The target is a DNA-binding transcriptional regulator from Actinomycetota, possibly shown here as a single domain.

Target sequence: MDDAYRSDWWTPELQDLLETIVRLRSPEEARRFFRDLCTPSELEAMAHRWEVVKLLEEGLPYLEIAQRAQASTATVTRVAHWLRRGEGGYRLALDRRKRRPAPSA

Starting binder, a minibinder of 75 residues: SPELEAALARSKEWFEGDRLYDFLDSVNKEYAAEALEVINAIFNALDSDDPDEIVRVLNAGFDRLEEIMERAAAQ

Co-folded model of the target and the binder:
Amino acid sequence: MDDAYRSDWWTPELQDLLETIVRLRSPEEARRFFRDLCTPSELEAMAHRWEVVKLLEEGLPYLEIAQRAQASTATVTRVAHWLRRGEGGYRLALDRRKRRPAPSA
Amino acid sequence: SPELEAALARSKEWFEGDRLYDFLDSVNKEYAAEALEVINAIFNALDSDDPDEIVRVLNAGFDRLEEIMERAAAQ
């Protein structure tokens, strides 16, 4: 019997990796782990996507976002789609980043 | 409604595939700006509470994107 976790992209190996990631306890531990795991190009691409998420939250025009984040308009569009219609992960991360608490339930 | 489900499925195919992004990476800034305007309208419609608006704007928008891509390819 398949459940929601049995899609083509969601694997036990990916789940194990993500569980490991959430156990990292500081930016320094994350820096070390992600540097071992990823190439510099992969890290740069991920960092640029995260910058795009933040700039989209500010409501800037897509061409301006692309320039400021050093990303293509294709990247900006893809990130915008996932921010709006994805798994909610970007929204979750944005909310937790804020200094002021948002009203919880 | 089957019309809403079809429009949402079409949206998933467009935004989660590669075709649109390959296009945006390859065209001049005028075609990119034209496509981005349509894309923004689609994203705004996806936030609507009105299913008929979603269906109309998404289908017209994706039809418009096809036209833009065809016109760019003819040049």
């Amino acid at each position: 019997m398949d459940d929601a976790y049995r899609s083509d992209w969601w694997t036990p190996e990916l789940q194990d990796l993500l569980e490991t990631i959430v156990r990292l306890r500081s930016p320094e531990e994350a820096r070390r782990f992600f540097r071992d795991l990823c190439t510099p190009s992969e890290l740069e691409a991920m960092a640029h996507r995260w910058e795009v998420v933040k700039l989209l939250e500010e409501g800037l025009p897509y061409l301006e976002i692309a320039q400021r984040a050093q990303a293509s308009t294709a990247t900006v569009t893809r990130v915008a789609h996932w921010l709006r219609r994805g798994e909610g992960g970007y929204r979750l991360a944005l909310d937790r980043r804020k200094r002021r608490p948002a009203p919880s339930a | 409604s089957p019309e809403l489900e079809a429009a949402l499925a079409r949206s998933k195919e467009w935004f989660e595939g590669d075709r649109l992004y390959d296009f945006l990476d390859s065209v001049n800034k005028e075609y990119a700006a034209e496509a981005l305007e349509v894309i923004n309208a689609i994203f705004n419609a996806l936030d609507s509470d009105d299913p008929d608006e979603i269906v109309r704007v998404l289908n017209a928008g994706f039809d418009r994107l096809e036209e833009i891509m065809e016109r760019a390819a003819a040049q």

Every structure and every outcome described here is computed, not measured at the bench.

The incumbent is the starting design, and the first mutation is D25N, in the binder's second helix. The aspartate hydrogen-bonds to S72, in the loop just before the target helix that carries T73, A74 and T77. Asparagine is nearly the same size but has no charge. The mutant's predicted affinity is about the same as the incumbent's, so the starting design stays. In the new model the binder sits in a different pose, and N25 hydrogen-bonds to the target's R85 instead. One polar contact has replaced another, which may be why little changes overall.

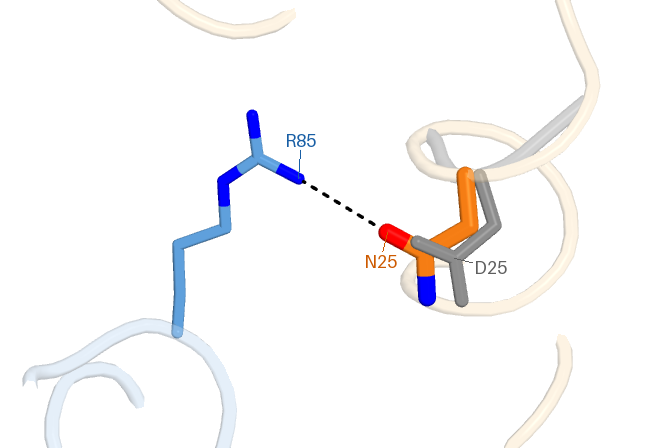
D25N on the binder, with the old binder laid onto the new pose: old side chain gray, new one orange, target residue R85 blue. Dashes in these pictures mark polar contacts in a single prediction; the text goes by what most predictions agree on, which may be fewer bonds.

The next mutant, L24E/F43M, changes two hydrophobic residues. L24, in helix 2, packs against the target's A74 and T77. F43, in helix 3, lies across Y62, T77, A80, H81 and R84. Glutamate puts a negative charge where leucine was, while methionine keeps a greasy side chain but gives up the aromatic ring. Predicted affinity decreases sharply, and the incumbent is kept. The model offers no reliable placement for this mutant, so its new contacts cannot be read. A charge set against A74 probably hurts, but the pair was tested together and the blame cannot be divided.

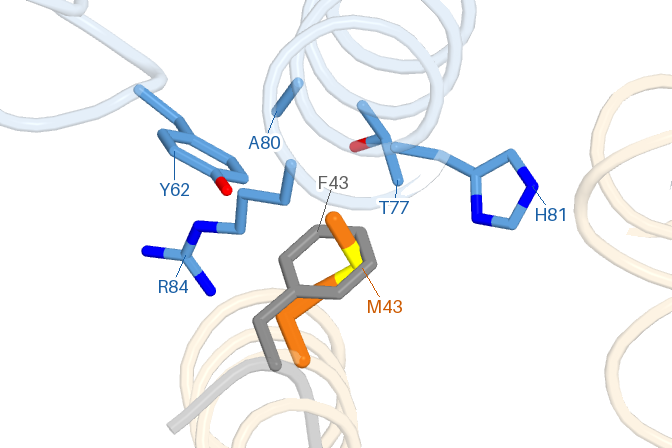
F43M on the binder, with target residues Y62, T77, A80, H81 and R84.

Y21W/F43Y exchanges aromatic residues for other aromatics. Y21, in helix 2, packs on the target's A74, T77 and R78, and F43 still has the broad contact just described. Tryptophan is bulkier than tyrosine, and tyrosine adds a hydroxyl to phenylalanine's ring. By the model, this mutant is much less likely to bind, and the starting design remains the incumbent. Again the predicted pose is too uncertain to interpret. The larger ring or the added hydroxyl may not be accommodated, but nothing here separates the two.

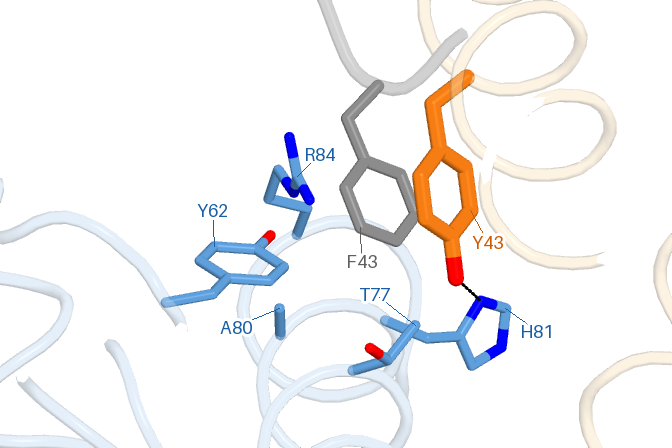
F43Y on the binder, with target residues Y62, T77, A80, H81 and R84.

L20M is a gentler change in helix 2. L20 sits at the edge of the interface, with only a marginal touch on the target's T77. Methionine is also hydrophobic, but longer and more flexible. The modelled interaction gets weaker, and the mutant is set aside. M20 has the same marginal touch on T77 as leucine had, so the contacts do not explain the loss.

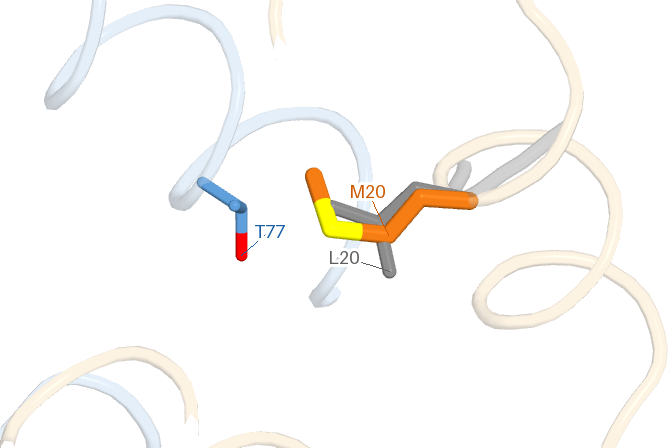
L20M on the binder, with target residue T77.

In helix 3, N44 lies near the target's R84 but makes only slight contact with it. The mutation N44D turns this neutral side chain into a negative one of almost equal size, facing a positively charged neighbor. Predicted affinity stays about level, so the incumbent does not change. D44 shows no lasting contact with the target. Opposite charges alone, it seems, do not guarantee a salt bridge, and a residue that contributed little before can be changed at little cost.

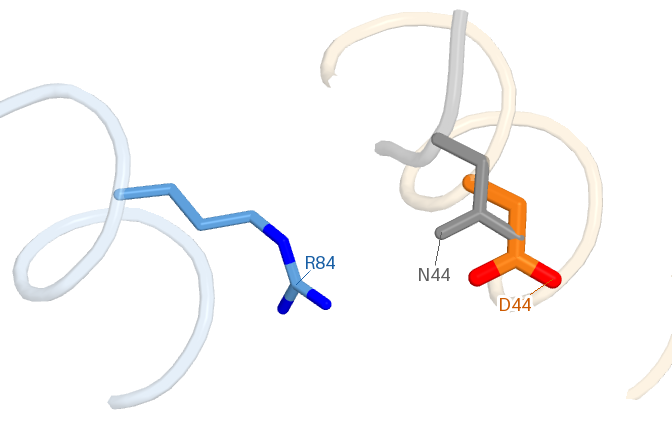
N44D on the binder, with target residue R84.

One helical turn further on, D47 does form a salt bridge with R84. The mutation D47G removes the whole side chain, and its negative charge with it. The mutant is less likely to bind, by the model, and the incumbent holds its place. G47 has no steady contact with the target. The likely reason is simple: R84 has lost its charged partner.

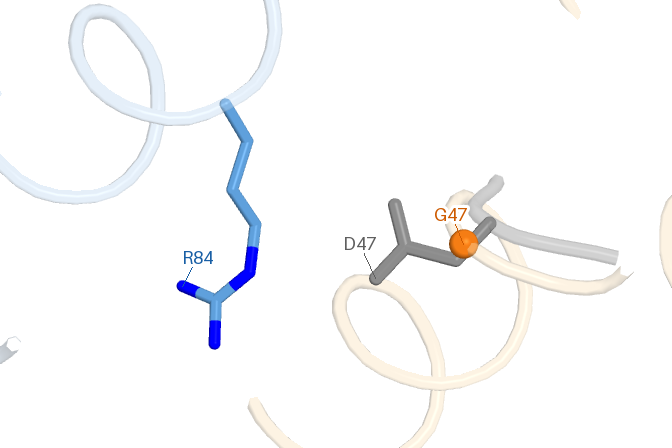
D47G on the binder, with target residue R84.

G17W/L36I joins a large change to a small one. G17, in the loop between the binder's first two helices, barely meets the target's R78, and tryptophan would put the largest of all side chains there. L36, at the start of the helix 3 contact surface, packs on L63 and T73. Isoleucine has the same number of carbons as leucine but branches next to the backbone. Predicted affinity falls steeply, and the starting design is still the incumbent. The model finds no dependable pose. Tryptophan's bulk in a tight loop is a plausible cause, though the change of shape at position 36 could also contribute.

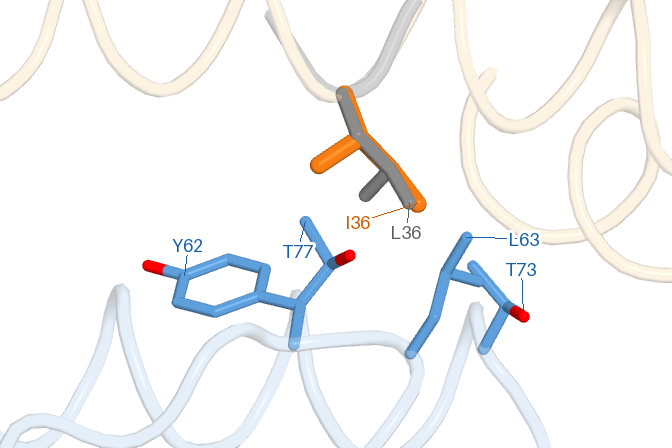
L36I on the binder, with target residues Y62, L63, T73 and T77.

N40, in the middle of helix 3, has no steady contact with the target in the incumbent. N40Q keeps the same amide group but carries it on a side chain one carbon longer. The modelled interaction gets much stronger, and the N40Q mutant becomes the new incumbent. The side chain of Q40 hydrogen-bonds to the target's backbone at L60 and Y62, and also packs on P61 and Y62. The extra length probably lets the amide reach a loop that asparagine could not. Elsewhere, the binder's E16 moves from the target's W82 to Y5, L24 loses its contact with T77, and D18 comes near D2, a residue of like charge.

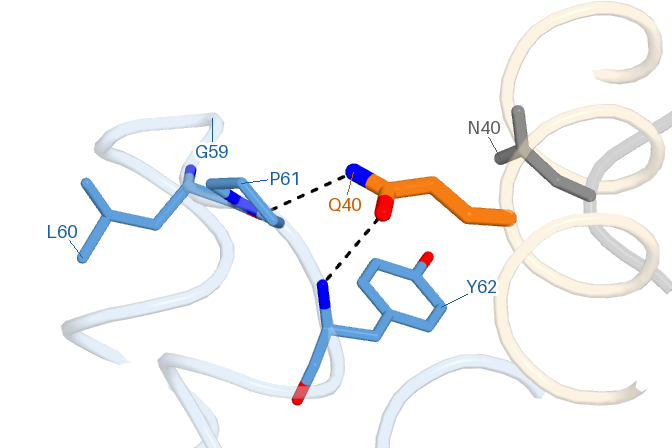
N40Q on the binder, with target residues G59, L60, P61 and Y62.

L24H returns to helix 2, now in the N40Q background, where L24 packs on the target's A74. Histidine replaces a purely hydrophobic side chain with a polar ring. Predicted affinity drops by a wide margin, and the N40Q design stays the incumbent. No trustworthy pose emerges, so H24's contacts remain unknown. The likely trouble is a polar group where the neighboring alanine offers it nothing to bond with.

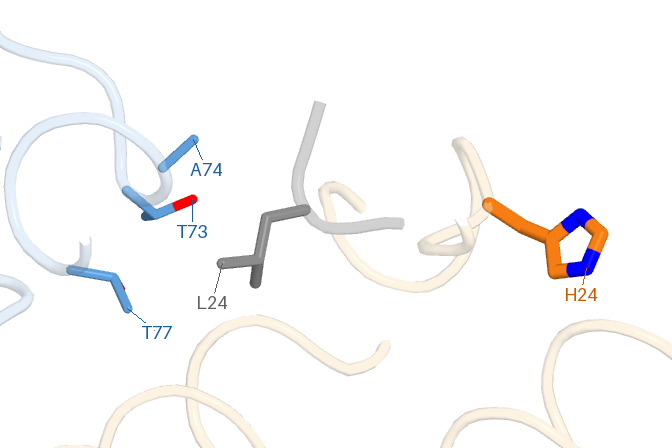
L24H on the binder, laid onto the earlier design's pose, with target residues T73, A74 and T77.

L8K lies in helix 1, away from the interface: L8 has no steady contact with the target. The mutation trades a hydrophobic side chain for a long, positively charged one. The mutant is about as likely to bind as the incumbent, by the model, so the incumbent is retained. K8 also makes no steady contact. D18 gains a hydrogen bond to the backbone of the target's M1 and packs on that residue, but this brings no clear gain. A position that does not touch the target has little direct influence on binding.

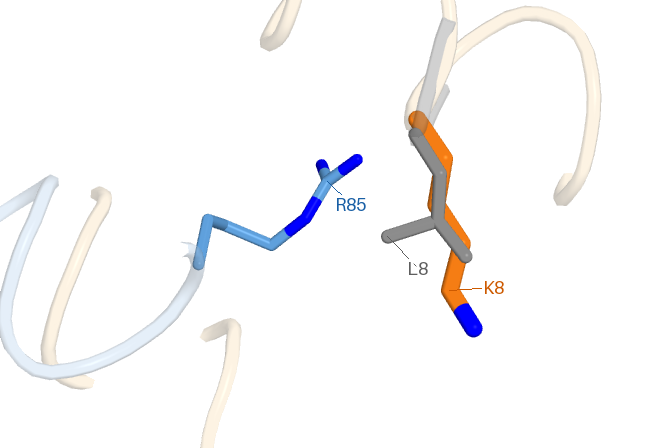
L8K on the binder, with target residue R85.

L36Q/F43I alters two neighbors on the helix 3 face. In the incumbent, L36 packs on the target's Y62, L63 and T73, and F43 on Y62, T77, A80, H81 and R84. Glutamine is longer than leucine but polar; isoleucine is hydrophobic but smaller than phenylalanine, and branched near the backbone. The modelled interaction becomes far weaker, and the mutant is dropped. Q36 gains a hydrogen bond to T77 but loses L63, while I43 keeps only Y62 and R84. The shrunken hydrophobic contact may outweigh the new bond, even though D18 is no longer close to D2. The two mutations' shares remain unknown.

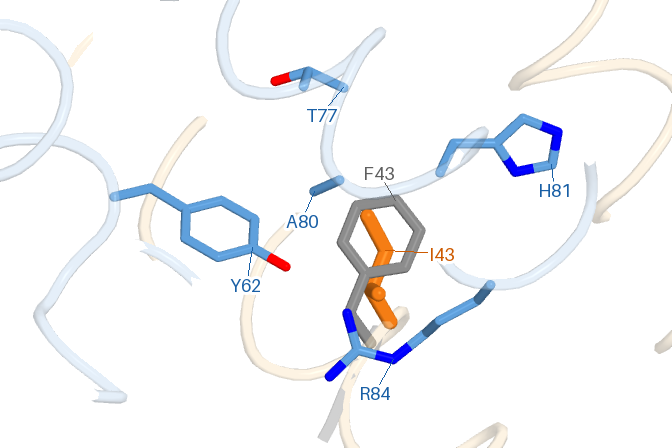
F43I on the binder, with target residues Y62, T77, A80, H81 and R84.

L36M/F43L revisits the same pair, with the same contacts at stake. This time both newcomers are hydrophobic and neither branches next to the backbone: methionine is longer than leucine, and leucine is smaller than phenylalanine. Predicted affinity increases, and this mutant becomes the incumbent, keeping Q40. M36 packs on Y62, T73 and V76, giving up L63. L43 still packs on Y62, A80, H81 and R84, and its backbone hydrogen-bonds to R84. Nearby, Y21 now packs on D2, I39 reaches Y62, and D18 hydrogen-bonds to the backbone of D2, while E16 lets go of H81. Flexible hydrophobic side chains seem to suit this surface, though the gain belongs to the pair.

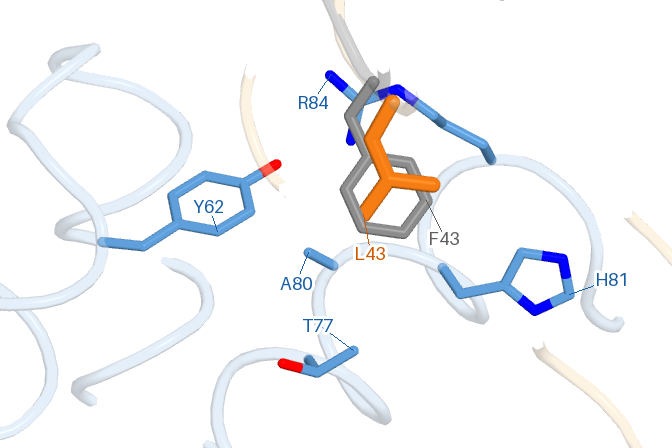
F43L on the binder, with target residues Y62, T77, A80, H81 and R84.

Q40S tests the glutamine that hydrogen-bonds to the backbone of L60 and Y62 and packs on P61 and Y62. Serine is still polar, but much shorter. Predicted affinity decreases, and the incumbent stands. S40 packs on Y62 alone, and both hydrogen bonds are gone, most likely because the side chain is too short. Around it, E16 loses a backbone-to-backbone hydrogen bond with D2, Y21 leaves D2 and I39 leaves Y62, while L24 regains T77.

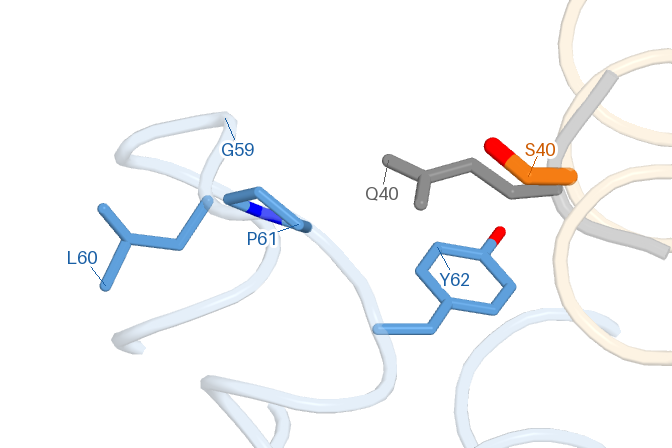
Q40S on the binder, with target residues G59, L60, P61 and Y62.

L24V makes a conservative change in helix 2. L24 now packs on the target's T73 and A74, and valine is hydrophobic too, but shorter and branched next to the backbone. The mutant is less likely to bind, by the model, and does not replace the incumbent. V24 keeps both packing contacts, and its backbone even adds a hydrogen bond to T73; D25 gains contacts with A74. The contact list therefore does not account for the loss, though a smaller side chain may simply fill the space less well.

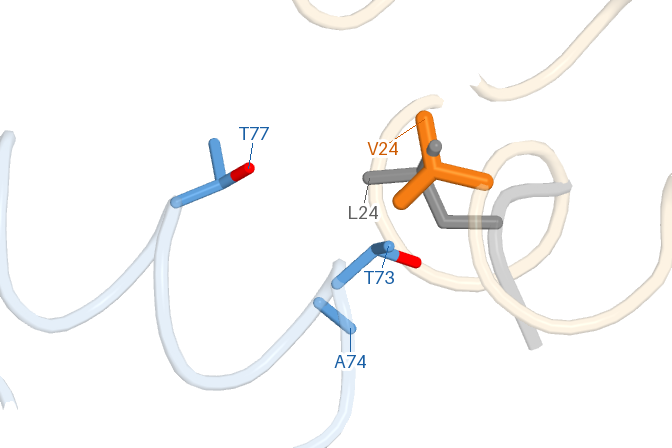
L24V on the binder, with target residues T73, A74 and T77.

M36V examines position 36 on its own. M36 packs on the target's Y62, T73 and V76; valine is hydrophobic but shorter and stiffer. The modelled interaction weakens drastically, and the incumbent is unchanged. V36 still meets Y62 and T73 but no longer V76, probably for want of length. E16 also loses its backbone bond with D2 and its packing on Y5, though it regains H81, and D18 loses its bond to the backbone of D2.

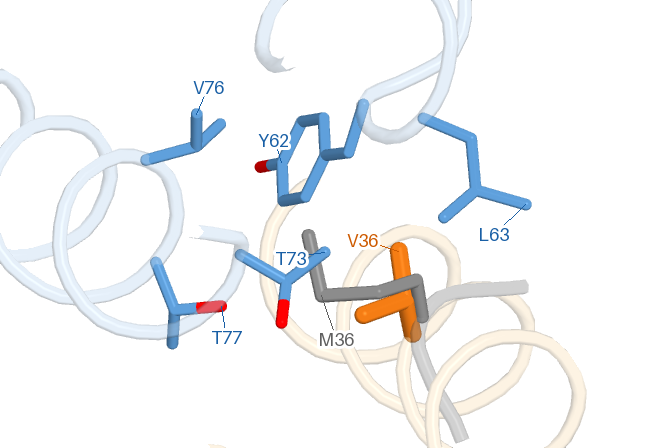
M36V on the binder, with target residues Y62, L63, T73, V76 and T77.

Q40V goes back to the glutamine and its contacts with L60, P61 and Y62. Valine removes the amide altogether and leaves a short hydrophobic side chain. Predicted affinity plunges, and the incumbent is kept. V40 packs on Y62 only, and valine has no side-chain group that could hydrogen-bond to the loop's backbone. The contacts of E16 with D2 and Y5, and of D18 with D2, disappear as well.

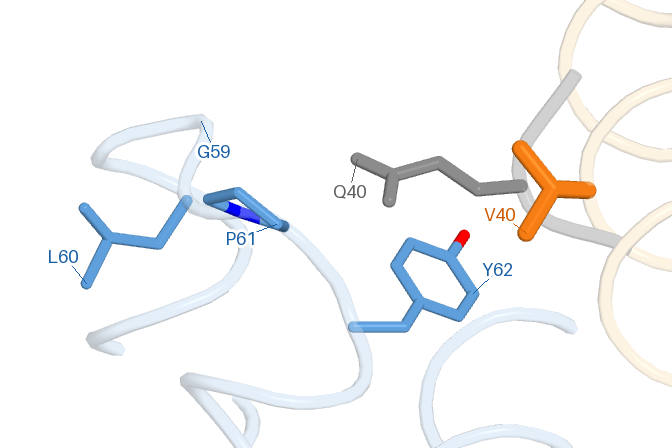
Q40V on the binder, with target residues G59, L60, P61 and Y62.

The best design overall is therefore the L36M/F43L mutant built on N40Q, and its predicted affinity is far higher than that of the starting design.

Final binder: SPELEAALARSKEWFEGDRLYDFLDSVNKEYAAEAMEVIQAILNALDSDDPDEIVRVLNAGFDRLEEIMERAAAQ

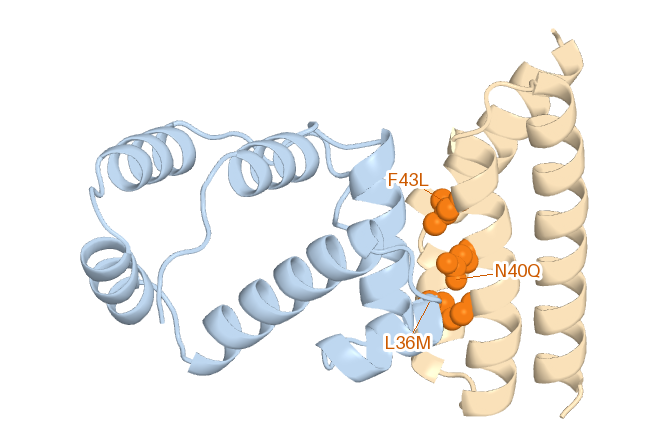
The whole final complex, with the target in pale blue, the binder in pale orange, and the side chains that differ from the start as orange spheres.

What this target wants, as far as the predictions go, is a binder whose third helix lies along Y62, the helix from T73 to H81, and R84. Position 40 gives the clearest lesson. The predictions favor glutamine, long enough and polar enough to hydrogen-bond to the backbone of the loop at L60 and Y62; asparagine, serine and valine all fare worse.

Position 36 favors a long, flexible hydrophobic side chain. Methionine does well there and valine alone does badly, while the poor results with isoleucine and glutamine came in pairs. Position 43 also needs a hydrophobic residue, and leucine is the best supported, but it was never tested apart from a partner mutation. Position 24, beside T73 and A74, favors leucine: valine is worse, histidine much worse, and glutamate failed in company with another change.

At position 47, a negative charge to pair with R84 is worth keeping. Contact alone is not a sufficient guide, since L20M weakens the prediction without visibly changing its contacts. The changes to avoid are polar or charged groups at position 24, short side chains at position 40, and the loss of the acid at position 47.